# Substitutions in a minibinder against an Oscillospiraceae NUDIX hydrolase

Target NUDIX hydrolase: MLEKFVENEYVKLSSKYNKSARVKSIVLNFNSEKYFYDFKKTLETNRRGEVGFLLKRKNGKYVVIRSKKYPKTAFRIPTGGIDFDESAIDALYREVKEELGIKFEIDNFHGLLEYTIYYKDEVIKFYSYFFVINEISGQLIKDATQDEITDYKEIDYDELITLSKTLSEIEGGWRDWALFRLELIKFFIEE

Starting minibinder: MKLTAAEREAETLAYLKKHLPDVDFSRYSVRVSPSGTFMGLYDRNGDSIAQLPDRKGFADLPPEKQARILAFVREAIDAVEAEEAA

Backbone model:
């Protein structure tokens, strides 16, 4: 069951940007205590959810990104947090400018991911609002105001499928993060 | 000394009453969510209509951020009250 404030925002977004938008409920079991509590602390103090944004360029390819801190193969769909003082749409415009440095238009609202994340007997809820966007202007990444993204690539749909497999195979300290970030890709490539 | 959930709930409610004095807060409650993930404003049906700052107290935020969050809370309250009036 969605929180009422989440359901209300989802209804607004689906009504305006895609009446076929979906809600996908996902259960994750984190193995890392540190990662779980760092995640939980962020939600308790600073963030009420996130926006995900899959950029489709004029050549029909999709943009995925990487930061230096992560494994070399761990490209992902860009995301950004929603602050307490903004709507998902406000966050989308702010985060695309900060992360990608472009002007864009919304192609559609793909849907909402509702996460239930466990560590032993503890649980957190997390919401991700996922958009597909079209590039209008600006220099991708170069004009971004944040410096966390160090690399991007343009990939087609089949390469998105390959990326989902790559993320699913990450082991060790990055596994919880990889399985979490994998879910946006799965949400898009599932019809 | 670290505040309990009940103390944080009461402090947050007092803050909202001070800054939204025209709202009848007997119609609402401020609770840490069942999962413990967030501080919520709940209507009389038990539905969470807004997410509120926790841990880093409302009054400790920059004034312009406080104002924007209060505006979001006001919008949520207005929507509930308009829906109930219909």

All structures and binding outcomes here were predicted by computer, and none was measured.

## The binder's central strand and nearby loops

The first candidate changed S to L at position 48 and D to L at position 54. Binder S48 had hydrogen-bonded to target E3 and paired backbones with K4 and F5, while D54 grazed target E44. This was a poorer predicted binder, so the starting design remained the template, the best design so far. It could not be placed reliably on the target. Losing the serine hydroxyl may have hurt, though neither substitution was tested alone.

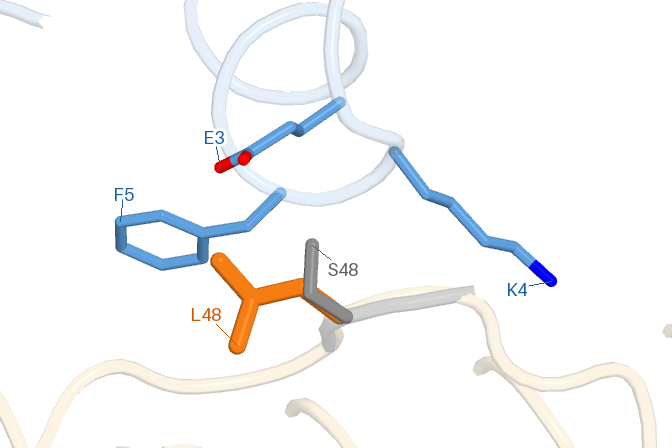
S to L at position 48 beside target E3, K4 and F5, with the old side chain gray, the new one orange and target residues blue. Each close-up shows one of several predicted models, with close polar atoms joined by dashes; the text counts only contacts that most of the models share.

Next came D to A at position 47, which had rested against target K4, and I to V at position 49, which had brushed K4 and F5. The result was a better predicted binder and became the template. Neither smaller side chain made much contact, but the binder moved: its F38 left target F5 for K125 and Y127, and its G46 backbone hydrogen-bonded to K4. The benefit may have come from that repositioning.

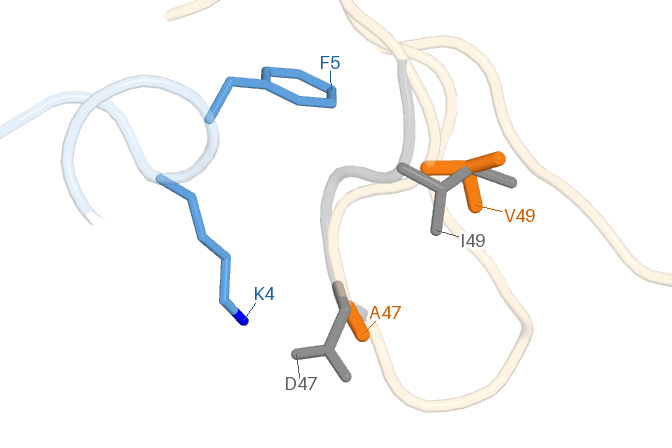
D to A at position 47 and I to V at position 49 near target K4 and F5, with the old binder overlaid on the new pose.

Q to L at position 51 was paired with L to K at position 61. The glutamine had touched target F5 and hydrogen-bonded to R48, and the leucine had skimmed target T45 and N46. This pair also gave a better predicted binder and was carried forward. Binder L51 still lay against F5 and R48, while K61 hydrogen-bonded to N46 and the T45 backbone. Either a nonpolar group beside F5 or the new polar links could have helped.

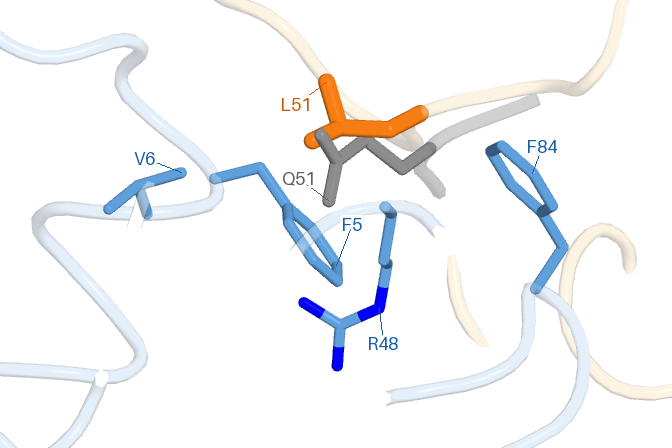
Q to L at position 51 among target F5, V6, R48 and F84.

## The third helix and the target's F5 and D85

The following candidate changed R to Y at position 68, which had formed a salt bridge with target D85, and F to L at position 72, which had contacted target F5, D85, E86 and S87. It was a far poorer predicted binder, with no dependable docked structure. Giving up a charge pair and a broad aromatic contact together was probably too costly.

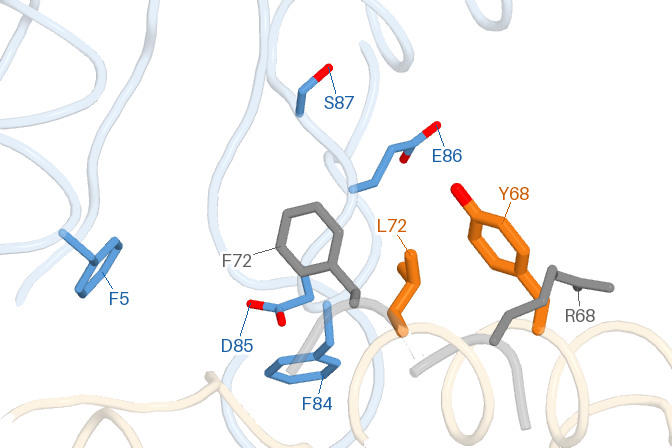
R to Y at position 68 and F to L at position 72 near target F5 and F84 through S87.

Another combined Y to W at position 42, a hydrogen-bond partner of target E3, with R to I at position 68, the partner of D85. Again the predicted binder was much poorer, and its placement was uncertain. Both replacements for binder R68 lacked its charge, which suggested that the salt bridge mattered, but each came with a second substitution.

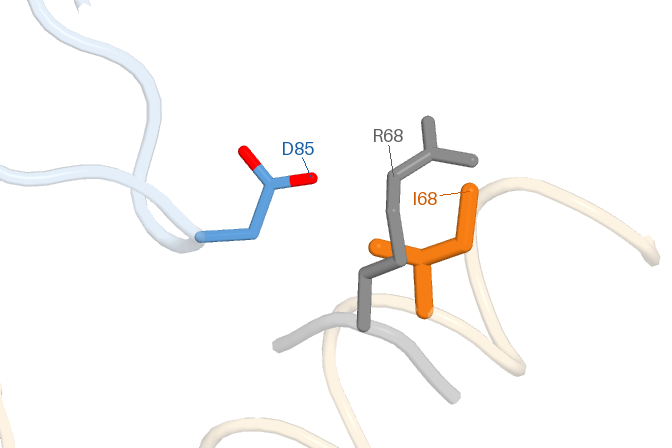
R to I at position 68 beside target D85.

R to A at position 8 removed a side chain that had salt-bridged to target E44, and L to F at position 51 enlarged one lying against target F5 and R48. The candidate was a comparable predicted binder, and the template stayed. Binder F51 additionally reached target E3, V6, F84 and Y127, whereas A8 made no lasting contact and K61 lost its bond to N46. The gains and losses may have cancelled.

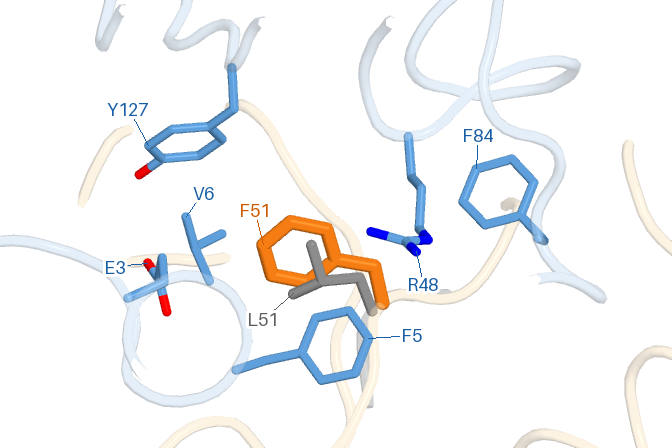
L to F at position 51 among target E3, F5, V6, R48, F84 and Y127.

F to R at position 72 was then tried alone, replacing the ring that spanned target F5 and D85 through S87. A far poorer predicted binder resulted. The arginine kept D85 and E86 but lost F5 and S87, and it brought a positive charge near target R48. Despite its acidic neighbors, this site seemed to call for a nonpolar ring that could reach F5.

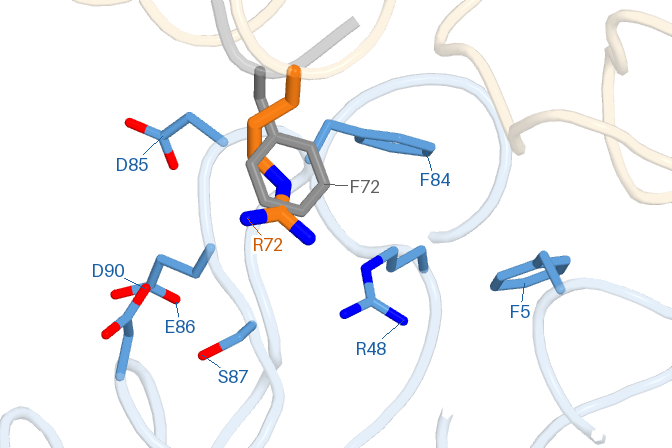
F to R at position 72 among target F5, R48, F84 through S87, and D90.

## Around the target's N-terminal segment

A to Y at position 79 altered a third-helix residue that had made no consistent contact with the target. This made a better predicted binder, which took over as the template. The tyrosine lay against target K4, E7 and N8 and hydrogen-bonded to E7. The binder also resettled, bringing its loop at positions 35 to 38 against target K40, L43 and E44. Tyrosine probably suited this polar helix face because its ring could cover the side-chain stems while its hydroxyl met a carboxylate.

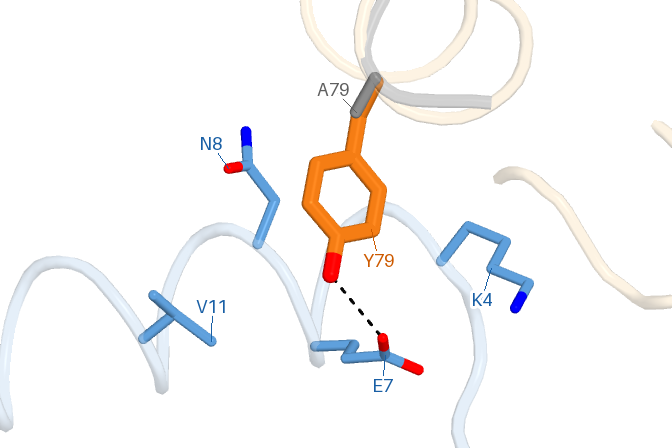
A to Y at position 79 near target K4, E7, N8 and V11, with the old binder overlaid on the new pose.

The next substitutions were A to E at position 47, which had only grazed target M1, and A to I at position 50, which had been in faint contact with target E3 and F5. Together they produced a better predicted binder, and both were kept. Binder E47 formed a salt bridge with target K4, and I50 settled against F5. Charge pairing and added hydrophobic burial were both plausible contributors.

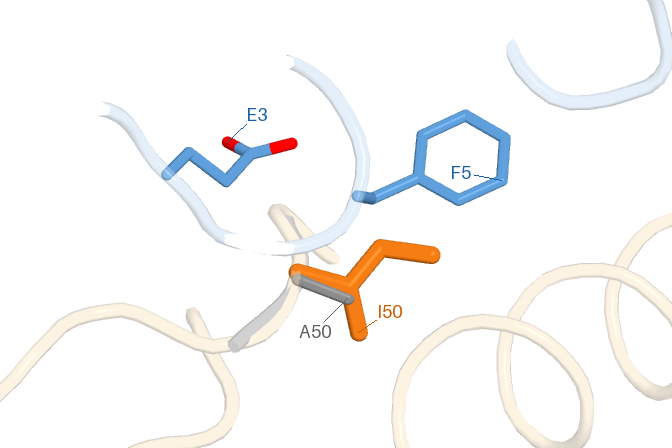
A to I at position 50 beside target E3 and F5.

K to L at position 65, a salt-bridge partner of target D85, came with F to W at position 72, the contact with F5 and D85 through S87. The candidate was a much poorer predicted binder and yielded no trustworthy complex. Tryptophan may have been too bulky, but the lost lysine charge could also have been responsible.

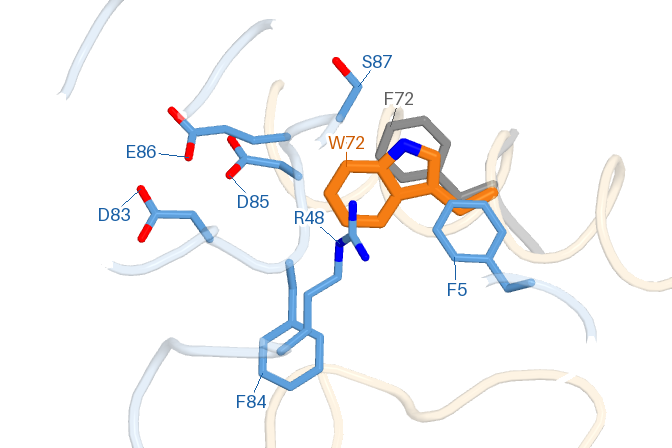
F to W at position 72 near target F5, R48 and D83 through S87, with the variant overlaid on the earlier pose.

S to L at position 48 returned, now with Y to E at position 79. The serine had touched target E3 and paired backbones with K4, and the tyrosine had covered K4, E7 and N8. This was a far poorer predicted binder than the template. In the rearranged complex, binder L48 kept E3 but lost the backbone pairing, and E79 only skimmed target N8 and K12. The likely cost was weakening two holds on the same target segment.

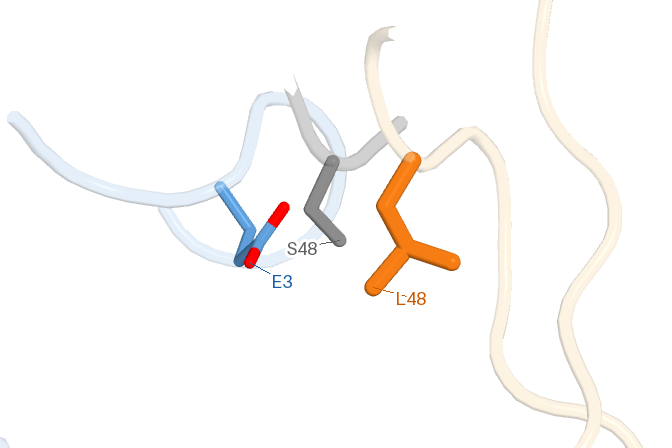
S to L at position 48 beside target E3.

## The interface rim and the patch around F5 and F84

F to M at position 38, which had leaned on target L43 and I124, accompanied E to M at position 83, which had salt-bridged to target K4 while sitting near the similarly charged E7. The predicted binder was neither better nor poorer, so neither was adopted. Binder M38 retained only L43, and M83 hardly reached K4 or E7. Relief of the repulsion may have offset the lost contacts.

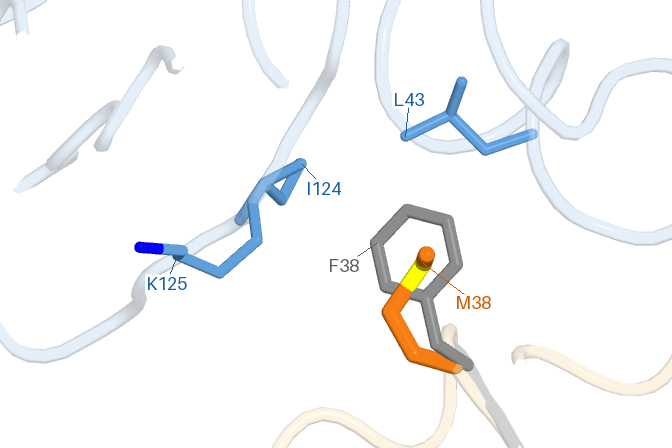
F to M at position 38 near target L43, I124 and K125.

Another candidate changed F to E at position 72, against target F5 and D85 through S87, and E to Q at position 83, the partner of target K4. It proved a far poorer predicted binder, with no reliable binding arrangement. A carboxylate beside target D85 and E86 would be expected to repel them, although the second substitution prevented a firm attribution.

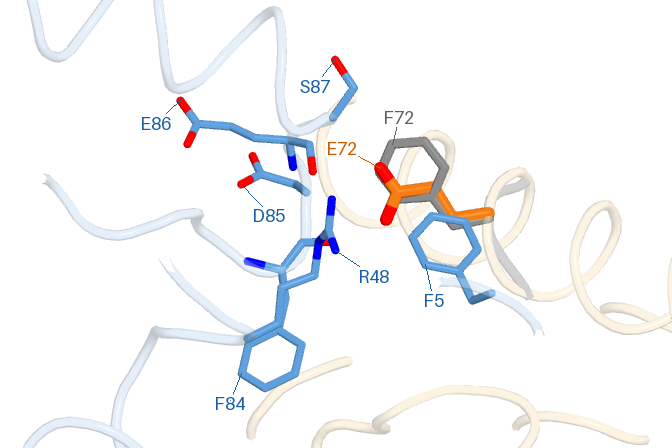
F to E at position 72 near target F5, R48 and F84 through S87, with the variant overlaid on the earlier pose.

L to V at position 52 shortened a residue that had just brushed target F84. It gave an essentially equivalent predicted binder and was not retained. The valine touched F84 just as lightly, while binder T37 lost target K40 and binder F38 traded I124 for F84. Position 52 appeared to contribute little directly.

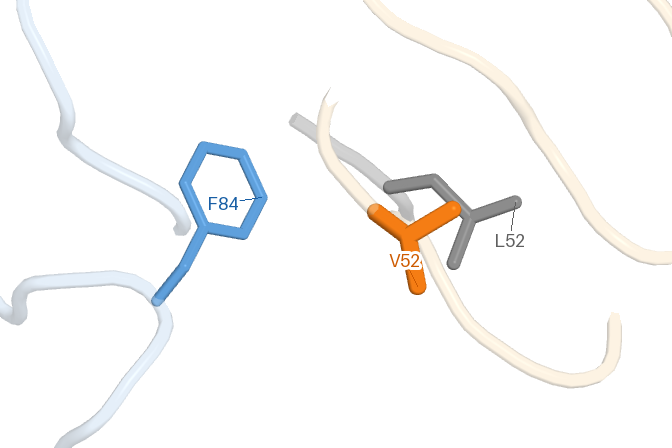
L to V at position 52 beside target F84.

I to F at position 50 was combined with F to R at position 72. Both old residues had contacted target F5, and the phenylalanine had also covered D85 through S87. The outcome was a much poorer predicted binder. The binder shifted, with its F50 still on F5 but its R72 touching only D85. A ring at position 50 apparently could not make up for the one removed from position 72.

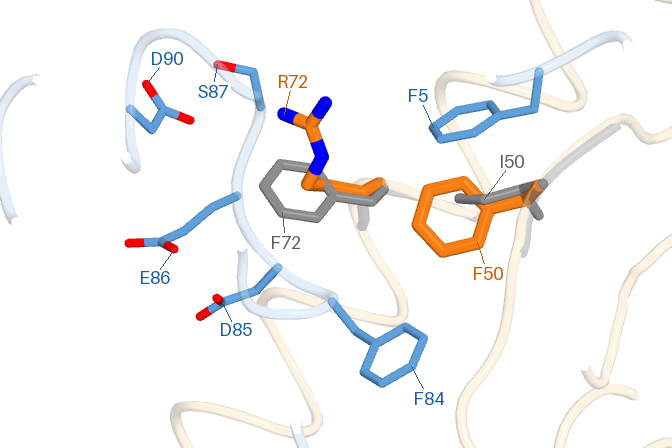
I to F at position 50 and F to R at position 72 near target F5, F84 through S87, and D90, with the old binder overlaid on the new pose.

F to V at position 72 went with A to W at position 76, another pair that had shared target F5, with position 72 extending to D85 through S87. This too was a far poorer predicted binder. Binder W76 reached target F5 and N8, but V72 kept only D85 and the binder changed position. Valine was probably too short, and the tryptophan may have added crowding.

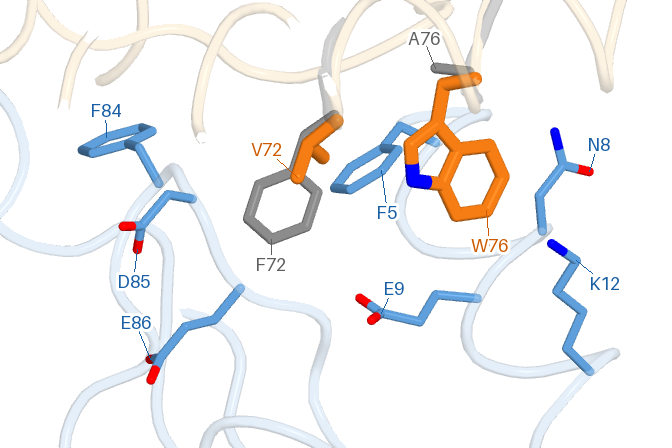
F to V at position 72 and A to W at position 76 near target F5, N8, E9, K12 and F84 through E86, with the old binder overlaid on the new pose.

L to A at position 51 trimmed a residue whose side chain had met target R48 and F84 and whose backbone had hydrogen-bonded to target E3. The candidate was about as good a predicted binder as the template, which was kept. Alanine preserved only the backbone bond, suggesting that the leucine's side-chain contacts were dispensable in this design.

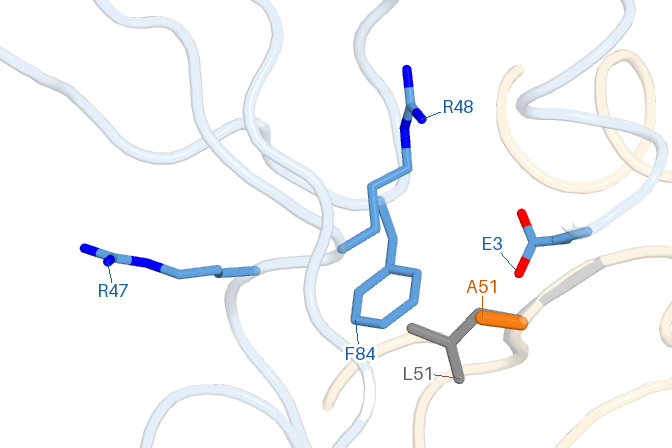
L to A at position 51 near target E3, R47, R48 and F84.

## The interface as a whole

The best design was this sequence: MKLTAAEREAETLAYLKKHLPDVDFSRYSVRVSPSGTFMGLYDRNGESVILLPDRKGFADKPPEKQARILAFVREAIDYVEAEEAA

It was a far better predicted binder than the start, with a confidently modelled interface. It carried D to E at position 47 (by way of alanine), I to V at position 49, A to I at position 50, Q to L at position 51, L to K at position 61 and A to Y at position 79. Only the last was shown to help on its own.

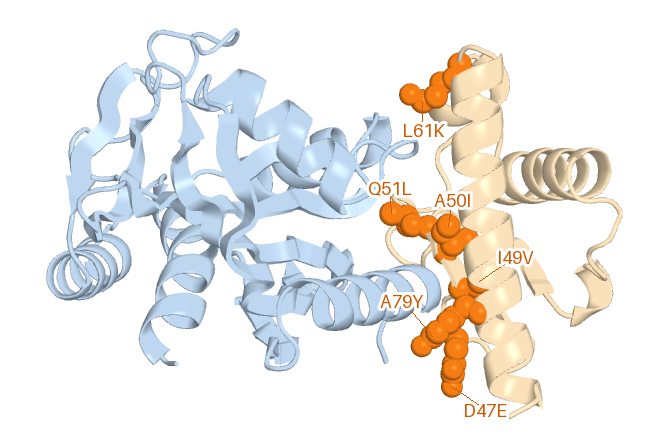
The final complex, with the target pale blue, the binder pale orange and side chains that differ from the start as orange spheres.

The predictions favored surrounding target F5 with nonpolar side chains, here binder I50, F72 and A76. Phenylalanine at position 72 had the strongest support: every candidate that replaced it fared far worse, although only arginine was tested alone. They also favored tyrosine at position 79, against target K4, E7 and N8.

Around that core, the preferred design paired the backbone of binder positions 48, 49 and 51 with target E3 through F5. It set an acid at position 47 against target K4, and basic side chains at positions 65 and 68 against the acidic patch of target D85 and D90. Evidence for those charges came only from paired substitutions. Binder positions 51 and 52 tolerated smaller side chains, and methionines at positions 38 and 83 were accepted together.

The predictions argued against putting a charge at position 72 and, less conclusively, against changing its size, placing leucine at position 48 or removing the positive charges facing target D85.